Editing a nanobody against an archaeal transglycosylase SLT domain-containing protein

The target, a transglycosylase SLT domain-containing protein from an Altiarchaeales archaeon: MAVKITQGCQEREREIREFIEEHSNIFDIDPNLVRALITQESRFKAEAVSPTGAYGLGQFTGIGARQVQNIAAMSDCPDSLELDTFAKQDASQPDVGIKAICATLWWLFNKKYGRVEDKRVQLEAVLTFYNSGGRPAALVVKHGGHDKALPFIEEMPSRYKSQSERYAPEVALWYIAWHELLKPQTTPIQTKLPHDPFIREDHTSLDVRYRALIESLRLLGAEDDDVDVMIDIREGATEVTLIVPGEFFSHVRN

The starting nanobody, numbered sequentially rather than by an antibody scheme: QVQLQESGGGLVQPGGSLRLSCAASGRTSGILGMSWFRQAPGKEREFVAVALWIDGITFYADSVQGRFTVSRDDAKNTVYLQMNSLKPEDTAVYYCAIKVLGPGGSIEEYWGQGTQVTVSA

Backbone model:
């Protein structure tokens, strides 16, 4: 299974990258986790509004916005400026919207689930809480992981089921994908073994293949904003799949 | 902080099988996934397979799909690569890599030293 980060998503991320880096640093949250959450929630569309009234990059509801205000009132909140009056519609403004995401993640990691020692379980509980609330997240902690909690979550009343019971795993996959996309190119020490001093061609090949595929799709009439890029999360990703509306729709989940 | 030890390589005839192991030790809470890569003499390192701890997802390179199977033992923090129907072009040093969440929640990556697989034609 591959995780897709669209060209449009990458372009929108670059426009607001400074806010991601600034607020993730202040709240001590990995910026790629922030990117992953924004990808899942809104695909970096700052003006997104869900049918149920969730707003912005982090898809804040009224309940979520009140939680941000409560976090801002905590004496150890790293930066409460503009969060004490945060309303869900403010989530559409990248600066304060990203700050609110970081404050929420800070509270979840350091307060709500601060005692969870297994970092993968902690991440999964944080993400499950963000999407589905405290009761499903408590099952993740109780059973020692999302995969182990899933049978119990599936038996819960439908009001606790997210639009995707795979929310936490999907965000974690986005997290790995952003990490791979944005990390500096590194050569493993083992590539310098006495048998073969390798030249790394794969650091340029993804970009070249991506551009060639985009160019071919433009000749077929595809719009840049409608083109999705599936990035294989294997190191040195060798496969790019594009999804175009109305032509061929290979949705990434298959 | 994480150490990886590959084992199980060796010499095998075409059509034969081998099973590689990669055991992780040290700070192993927070494993996200373990992967296999390979590097033949004069060639670039290439992806072989991955076992993700998140929902037990596995993924394979096209060149090994259907012949290789990755599996894991969570209690031992170990991943296995069962290699069947081996071909001379599978000859390479096989490396494992692990992605793990570090203390600040950041992804950290560690690599093993490799194990040689030789398929003599």
């Amino acid at each position: 299974m591959a995780v897709k980060i669209t060209q449009g998503c990458q372009e929108r991320e670059r426009e607001i990258r400074e806010f991601i880096e600034e607020h993730s640093n202040i709240f001590d949250i990995d910026p790629n986790l922030v990117r992953a959450l924004i990808t899942q929630e809104s695909r970096f569309k700052a003006e997104a509004v869900s049918p149920t009234g969730a707003y912005g990059l982090g898809q804040f509801t009224g309940i979520g916005a009140r939680q941000v205000q409560n976090i801002a009132a905590m004496s150890d909140c790293p930066d409460s400026l503009e969060l004490d009056t945060f309303a869900k519609q403010d989530a559409s403004q990248p600066d304060v919207g990203i700050k609110a995401i970081c404050a929420t993640l800070w509270w979840l990691f350091n307060k709500k689930y601060g005692r969870v020692e297994d970092k993968r379980v902690q991440l999964e509980a944080v993400l499950t809480f963000y999407n589905s609330g405290g009761r499903p997240a408590a099952l993740v902690v109780k059973h020692g992981g999302h995969d182990k909690a899933l049978p119990f979550i599936e038996e819960m009343p439908s009001r606790y089921k997210s639009q995707s019971e795979r929310y936490a795993p999907e965000v974690a996959l986005w997290y790995i994908a952003w990490h791979e996309l944005l990390k500096p190119q590194t050569t493993p020490i083992q590539t310098k073994l006495p048998h073969d001093p390798f030249i790394r061609e794969d650091h340029t090949s993804l970009d070249v293949r991506y551009r060639a595929l985009i160019e071919s799709l433009r000749l077929l009439g595809a719009e840049d904003d409608d083109v999705d890029v599936m990035i294989d999360i294997r190191e040195g990703a060798t496969e790019v799949t594009l999804i175009v509306p109305g032509e061929f729709f290979s949705h990434v989940r298959n | 902080q994480v150490q990886l030890q590959e084992s199980g390589g060796g010499l095998v005839q075409p059509g034969g099988s081998l099973r590689l192991s990669c055991a992780a030790s040290g700070r192993t809470s927070g494993i996200l996934g373990m992967s296999w890569f390979r590097q033949a003499p004069g060639k670039e390192r290439e992806f072989v397979a991955v076992a993700l701890w998140i929902d037990g997802i596995t993924f394979y390179a096209d060149s090994v799909q259907g012949r290789f199977t990755v599996s894991r033992d969570d209690a031992k923090n170990t991943v296995y690569l069962q290699m069947n129907s081996l071909k001379p072009e599978d000859t390479a040093v096989y490396y494992c890599a692990i992605k793990v969440l570090g203390p600040g929640g950041s992804i950290e990556e560690y690599w093993g030293q490799g194990t040689q697989v030789t398929v003599s034609a």

None of these binders has been made or tested, and every structure and binding effect is a prediction.

1. With Ile107 to Leu in CDR3, the binder's predicted hold on the target tightens. Isoleucine lies against the target's Tyr175, Ile176 and His179. Leucine gives up Ile176 but adds backbone hydrogen bonds to the target's Asp30 and Tyr175, as the pose shifts and the binder's Ser29 and Ser106 each lose a contact. Moving the side-chain branch away from the backbone may let the loop settle closer. This mutant becomes the working design.

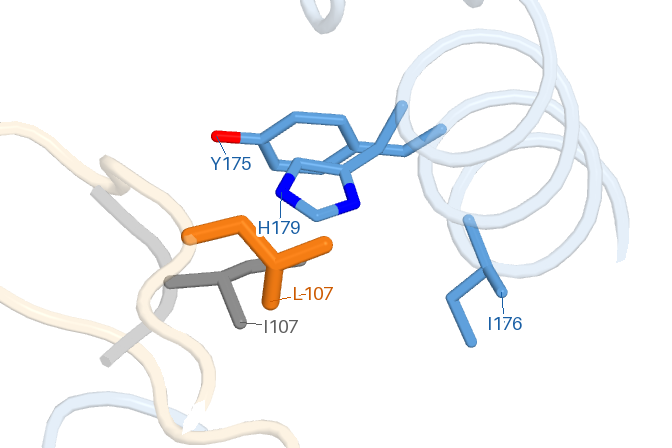
Ile107 to Leu, with the old side chain in gray, the new one in orange, and the target's Tyr175, Ile176 and His179 in blue. The close-ups each come from a single predicted structure, whose polar contacts are dashed; a bond that most other predictions lack is treated as absent in the text.

2. Binding after Asp55 to Gly in CDR2 is predicted to be better than that of the working design. The aspartate only grazes the target's Pro169, whereas glycine, in a shifted pose, makes a backbone hydrogen bond to the target's Asp147. A flexible, uncharged residue can probably approach that acidic group more easily. The edit is kept.

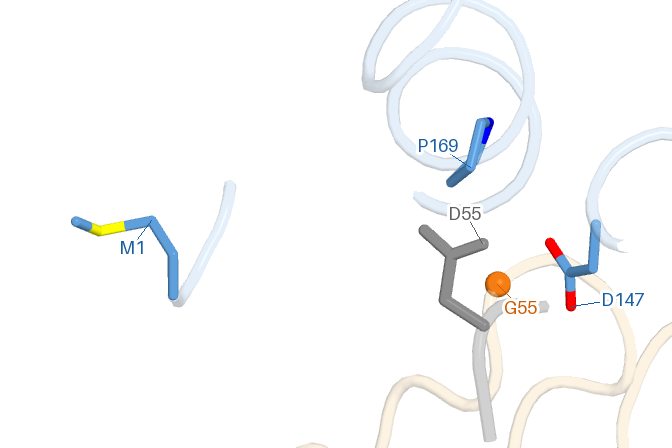
Asp55 to Gly, shown with the target's Met1, Asp147 and Pro169.

3. If the binder is given Leu101 to Glu in CDR3, it will likely bind the target far worse. Leucine rests against the target's Lys119, Arg120 and Leu123, and with glutamate no reliable pose emerges. Two basic neighbors might seem to invite an acid, but lysine and arginine also have long hydrocarbon stems, and this spot appears to need nonpolar packing. Leu101 stays.

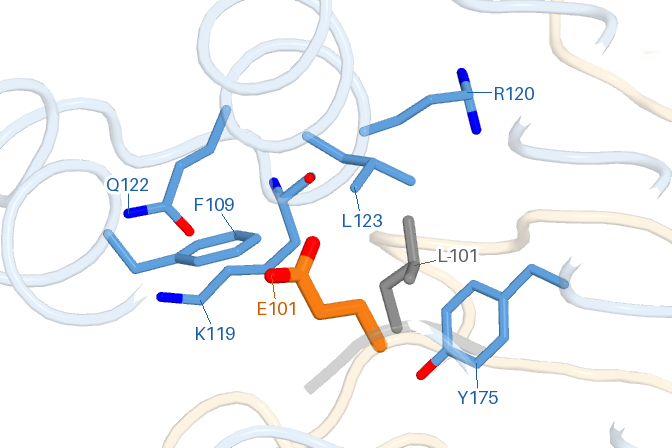
Leu101 to Glu, overlaid on the earlier pose near the target's Lys119, Arg120 and Leu123.

4. With Glu109 to Trp in CDR3, the modelled hold loosens sharply. Glutamate touches the target's His179 and forms a salt bridge with its Lys183, though it also lies near the like-charged Glu180. The tryptophan mutant cannot be placed with confidence. Losing the bridge and adding a bulky ring probably cost more than relieving the repulsion gains, and Glu109 remains.

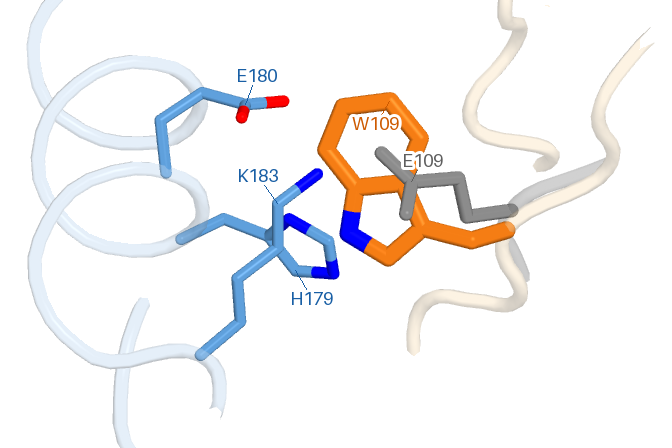
Glu109 to Trp, overlaid on the earlier pose beside the target's His179, Glu180 and Lys183.

5. Binding after Leu107 to Tyr is expected to be worse than that of the working design. Tyrosine still meets the target's Tyr175 and His179, and even hydrogen-bonds to His179, but the backbone bond to Tyr175 disappears. The binder's Lys99 and Glu109 also lose packing in this area. The larger ring seems to gain its bond at the expense of neighboring contacts, and the edit is dropped.

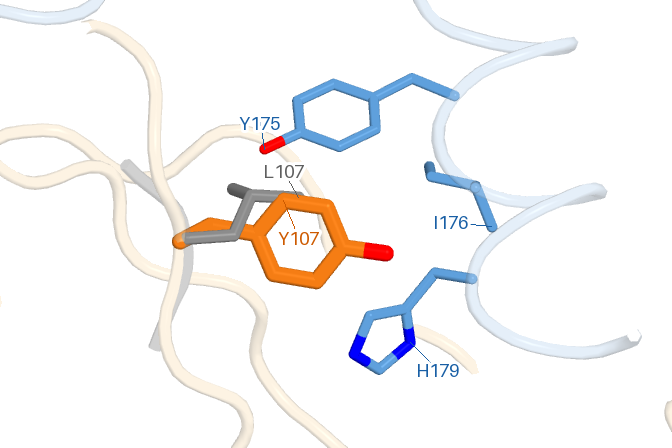
Leu107 to Tyr by the target's Tyr175, Ile176 and His179, with the old binder overlaid on the new pose.

6. Given Ile54 to Leu in CDR2, the binder will likely bind far worse. Isoleucine contacts the target's Arg120, Glu124 and Pro169, while leucine keeps only the last two. The pose moves, separating the binder's Ile57 from the target's Pro169 and the binder's Phe59 from the target's Ala2. Since the two isomers have similar size and hydrophobicity, shape is the probable cause. Ile54 is retained.

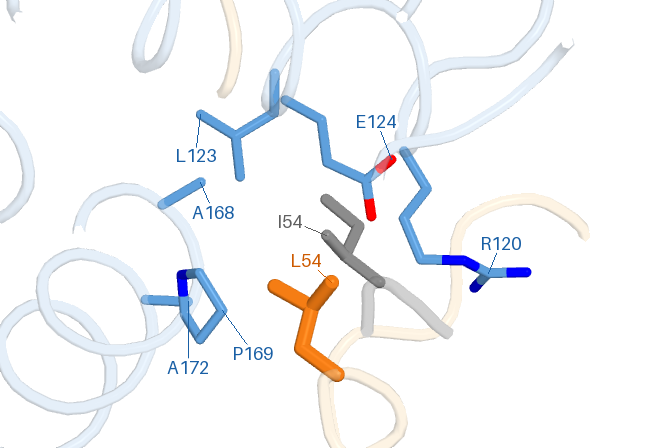
Ile54 to Leu among the target's Arg120, Glu124 and Pro169.

7. With Leu107 to Pro, the predicted hold weakens greatly. Leucine supplies packing on the target's Tyr175 and His179 as well as the backbone bond to Tyr175, and the proline mutant has no dependable pose. Proline lacks an amide hydrogen and restricts the backbone, either of which could disrupt this arrangement. Leu107 stays.

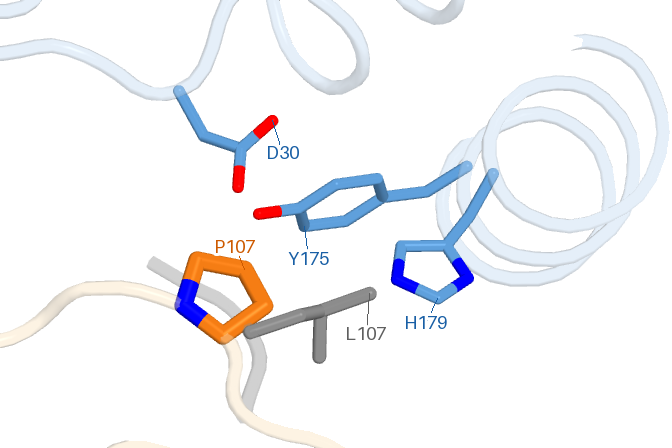
Leu107 to Pro, overlaid on the earlier pose near the target's Asp30, Tyr175 and His179.

8. After Gly56 to Leu in CDR2, together with Gly104 to Val and Leu107 to Ser in CDR3, predicted binding is far worse than that of the working design. Beforehand, Gly56 brushes the target's Asp147, Gly104 brushes its Ile29 and Phe109, and Leu107 leans on its Tyr175 and His179. Afterward, no convincing pose is found. Crowding at the glycines or lost packing at 107 could be responsible, but the effects cannot be separated. None of the edits is kept.

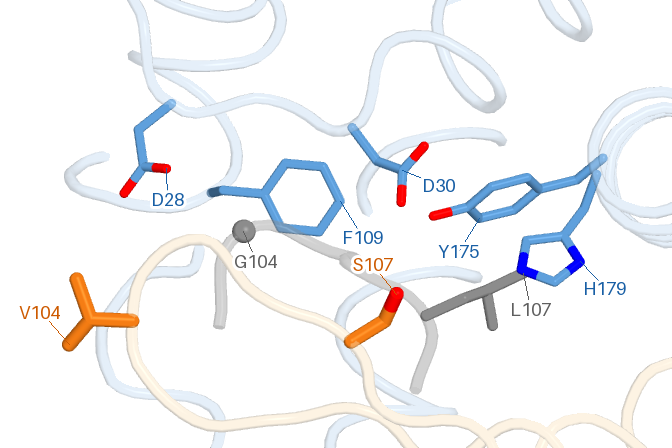
Leu107 to Ser and Gly104 to Val, overlaid on the earlier pose near the target's Phe109, Tyr175 and His179.

9. If the binder receives Leu32 to Val in CDR1, Ile54 to Leu and Gly104 to Leu, it will likely bind far worse. Leu32 normally packs against the target's Ile176 and Ile54 against its Arg120, Glu124 and Pro169, but this mutant cannot be positioned reliably. The edit at 54 already carries a large penalty alone, so little can be concluded about the other two. The working design is unchanged.

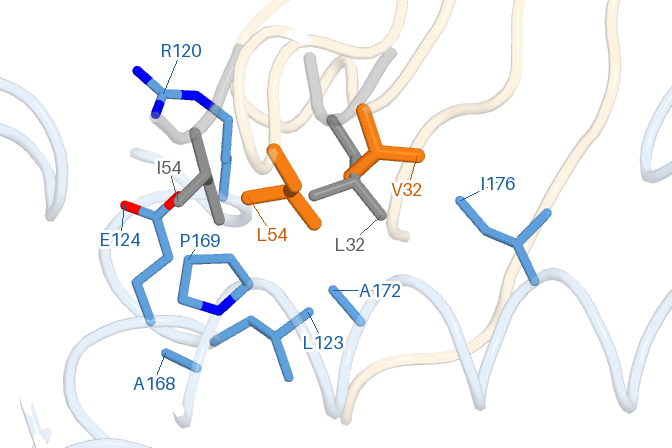
Ile54 to Leu and Leu32 to Val, with the target's Arg120, Glu124, Pro169 and Ile176.

10. With Gly55 to Asp, Pro103 to Ser in CDR3 and Leu107 to Ile, the computed hold loosens greatly. The backbone bonds from 55 to the target's Asp147 and from 107 to its Tyr175 vanish, and serine only skims the target's Lys119, where proline has no stable contact. In the shifted pose, the binder's Ile31 and Ile54 both leave the target's Arg120, though some packing appears elsewhere. Two edits reverse earlier gains, which plausibly explains the decline and leaves the serine's role unknown. All three are discarded.

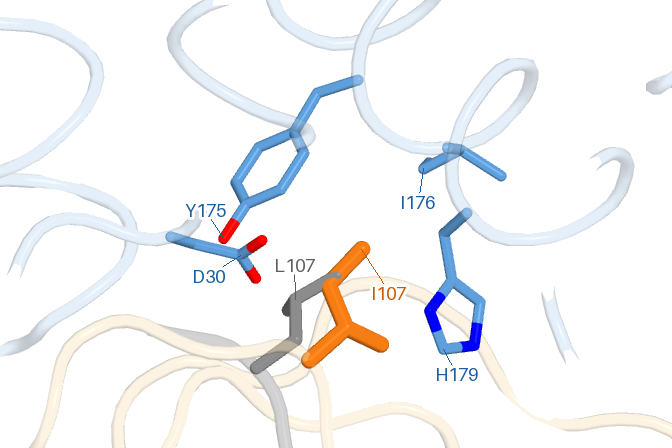
Leu107 to Ile, shown with the target's Asp30, Tyr175, Ile176 and His179.

11. Binding after Leu52 to Tyr in CDR2 is predicted to be worse than that of the working design. Leucine sits on a hydrophobic patch formed by the target's Ala172, Leu173 and Ile176. Tyrosine keeps only Ile176 and reaches the target's Ile233. The binder shifts, gaining contacts through its framework Phe47 but losing Gly55's bond to the target's Asp147 and some packing by Leu32 and Ile54. The ring is probably too large for the patch, and the edit is set aside.

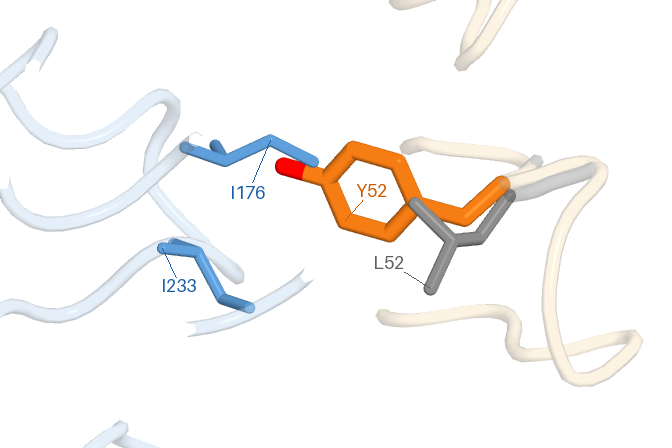
Leu52 to Tyr near the target's Ile176 and Ile233, with the old binder overlaid on the new pose.

12. Given Leu52 to Val, along with Pro103 to Glu and Ser106 to Arg in CDR3, the binder will likely bind far better. Glu103 forms a salt bridge with the target's Lys119. Arg106 forms another with the target's Asp28 and lies against its Asp30, which serine only grazes. Valine keeps just Leu173 of the hydrophobic patch, but the binder's Leu32, Val50 and Ile54 gain contacts with the target's Leu123, Ile176 and Ala168, respectively. Matched charges and closer seating may both help, though no single edit can be credited. All three enter the working design.

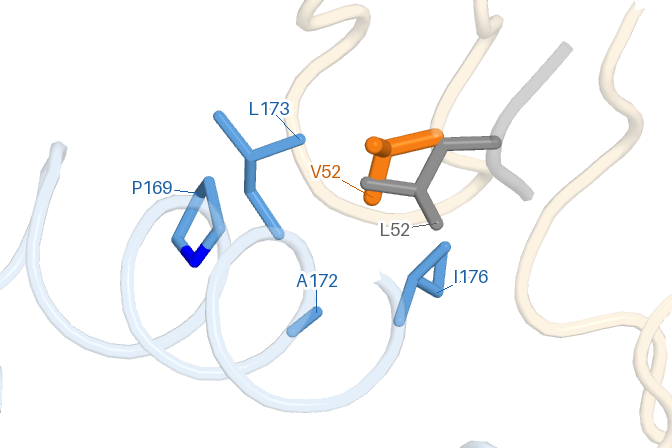
Leu52 to Val beside the target's Ala172, Leu173 and Ile176.

13. With Gly105 to Ala in CDR3, the predicted hold is essentially unchanged. Both residues make a backbone hydrogen bond to the target's Tyr175, and the added methyl group touches the target's Phe109. Meanwhile, the binder's Glu103 loses its salt bridge and its Lys99 and Glu109 lose some packing, so gains and losses may cancel. The working design keeps glycine.

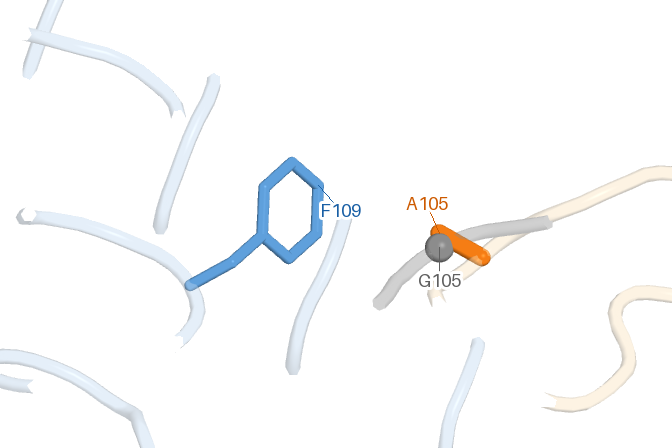
Gly105 to Ala next to the target's Phe109.

14. Binding after Ile54 to Tyr is expected to be far worse than that of the working design. Isoleucine now nestles among the target's Arg120, Glu124, His146, Ala168, Pro169 and Ala172. Tyrosine keeps all but His146, so the contacts alone do not explain so large a drop. As with leucine here, a poorer shape match is a reasonable guess. Ile54 stays.

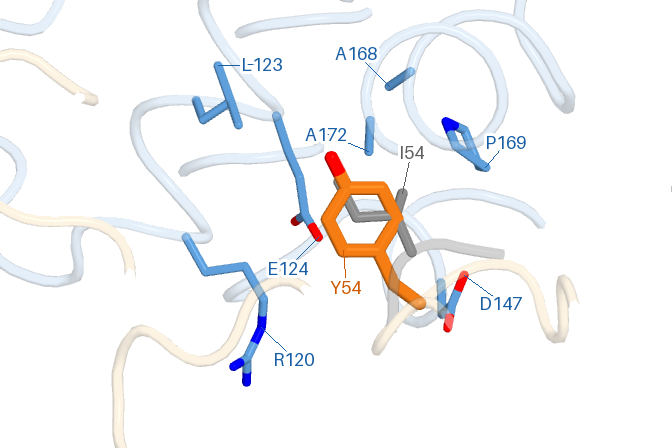
Ile54 to Tyr among the target's Arg120, Glu124, Ala168, Pro169 and Ala172.

The best design overall is mutant 12, which carries Leu52 to Val, Asp55 to Gly, Pro103 to Glu, Ser106 to Arg and Ile107 to Leu. It has a confidently modelled interface and is predicted to bind far better than the starting nanobody.

Its sequence: QVQLQESGGGLVQPGGSLRLSCAASGRTSGILGMSWFRQAPGKEREFVAVAVWIGGITFYADSVQGRFTVSRDDAKNTVYLQMNSLKPEDTAVYYCAIKVLGEGGRLEEYWGQGTQVTVSA

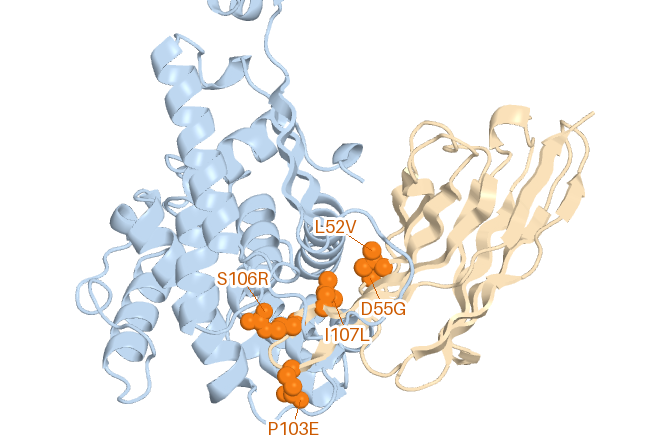
The whole final complex, with the target in pale blue, the binder in pale orange and the side chains that differ from the start as orange spheres.

The predictions favor a binder that meets this target's helices with well-fitted aliphatic side chains: isoleucine at 54 between the target's Arg120 and Pro169, leucine at 101 against its Lys119, Arg120 and Leu123, leucine at 107 on its Tyr175 and His179, and valine or leucine at 52 by its Leu173. Backbone hydrogen bonds also appear to matter, with Gly55 reaching the target's Asp147, and Leu107 and a small residue at 105 reaching its Tyr175.

Around this core, the predictions favor complementary charges. The binder's Glu109 pairs with the target's Lys183 and its Lys99 with the target's Glu180, while Glu103 and Arg106, which are supported only jointly with Val52, face the target's Lys119 and Asp28. The predictions argue against large aromatic rings at 52, 54, 107 or 109, an acid at 55 or 101, and proline at 107. They also caution against treating isoleucine and leucine as interchangeable, since 54 prefers one and 107 the other.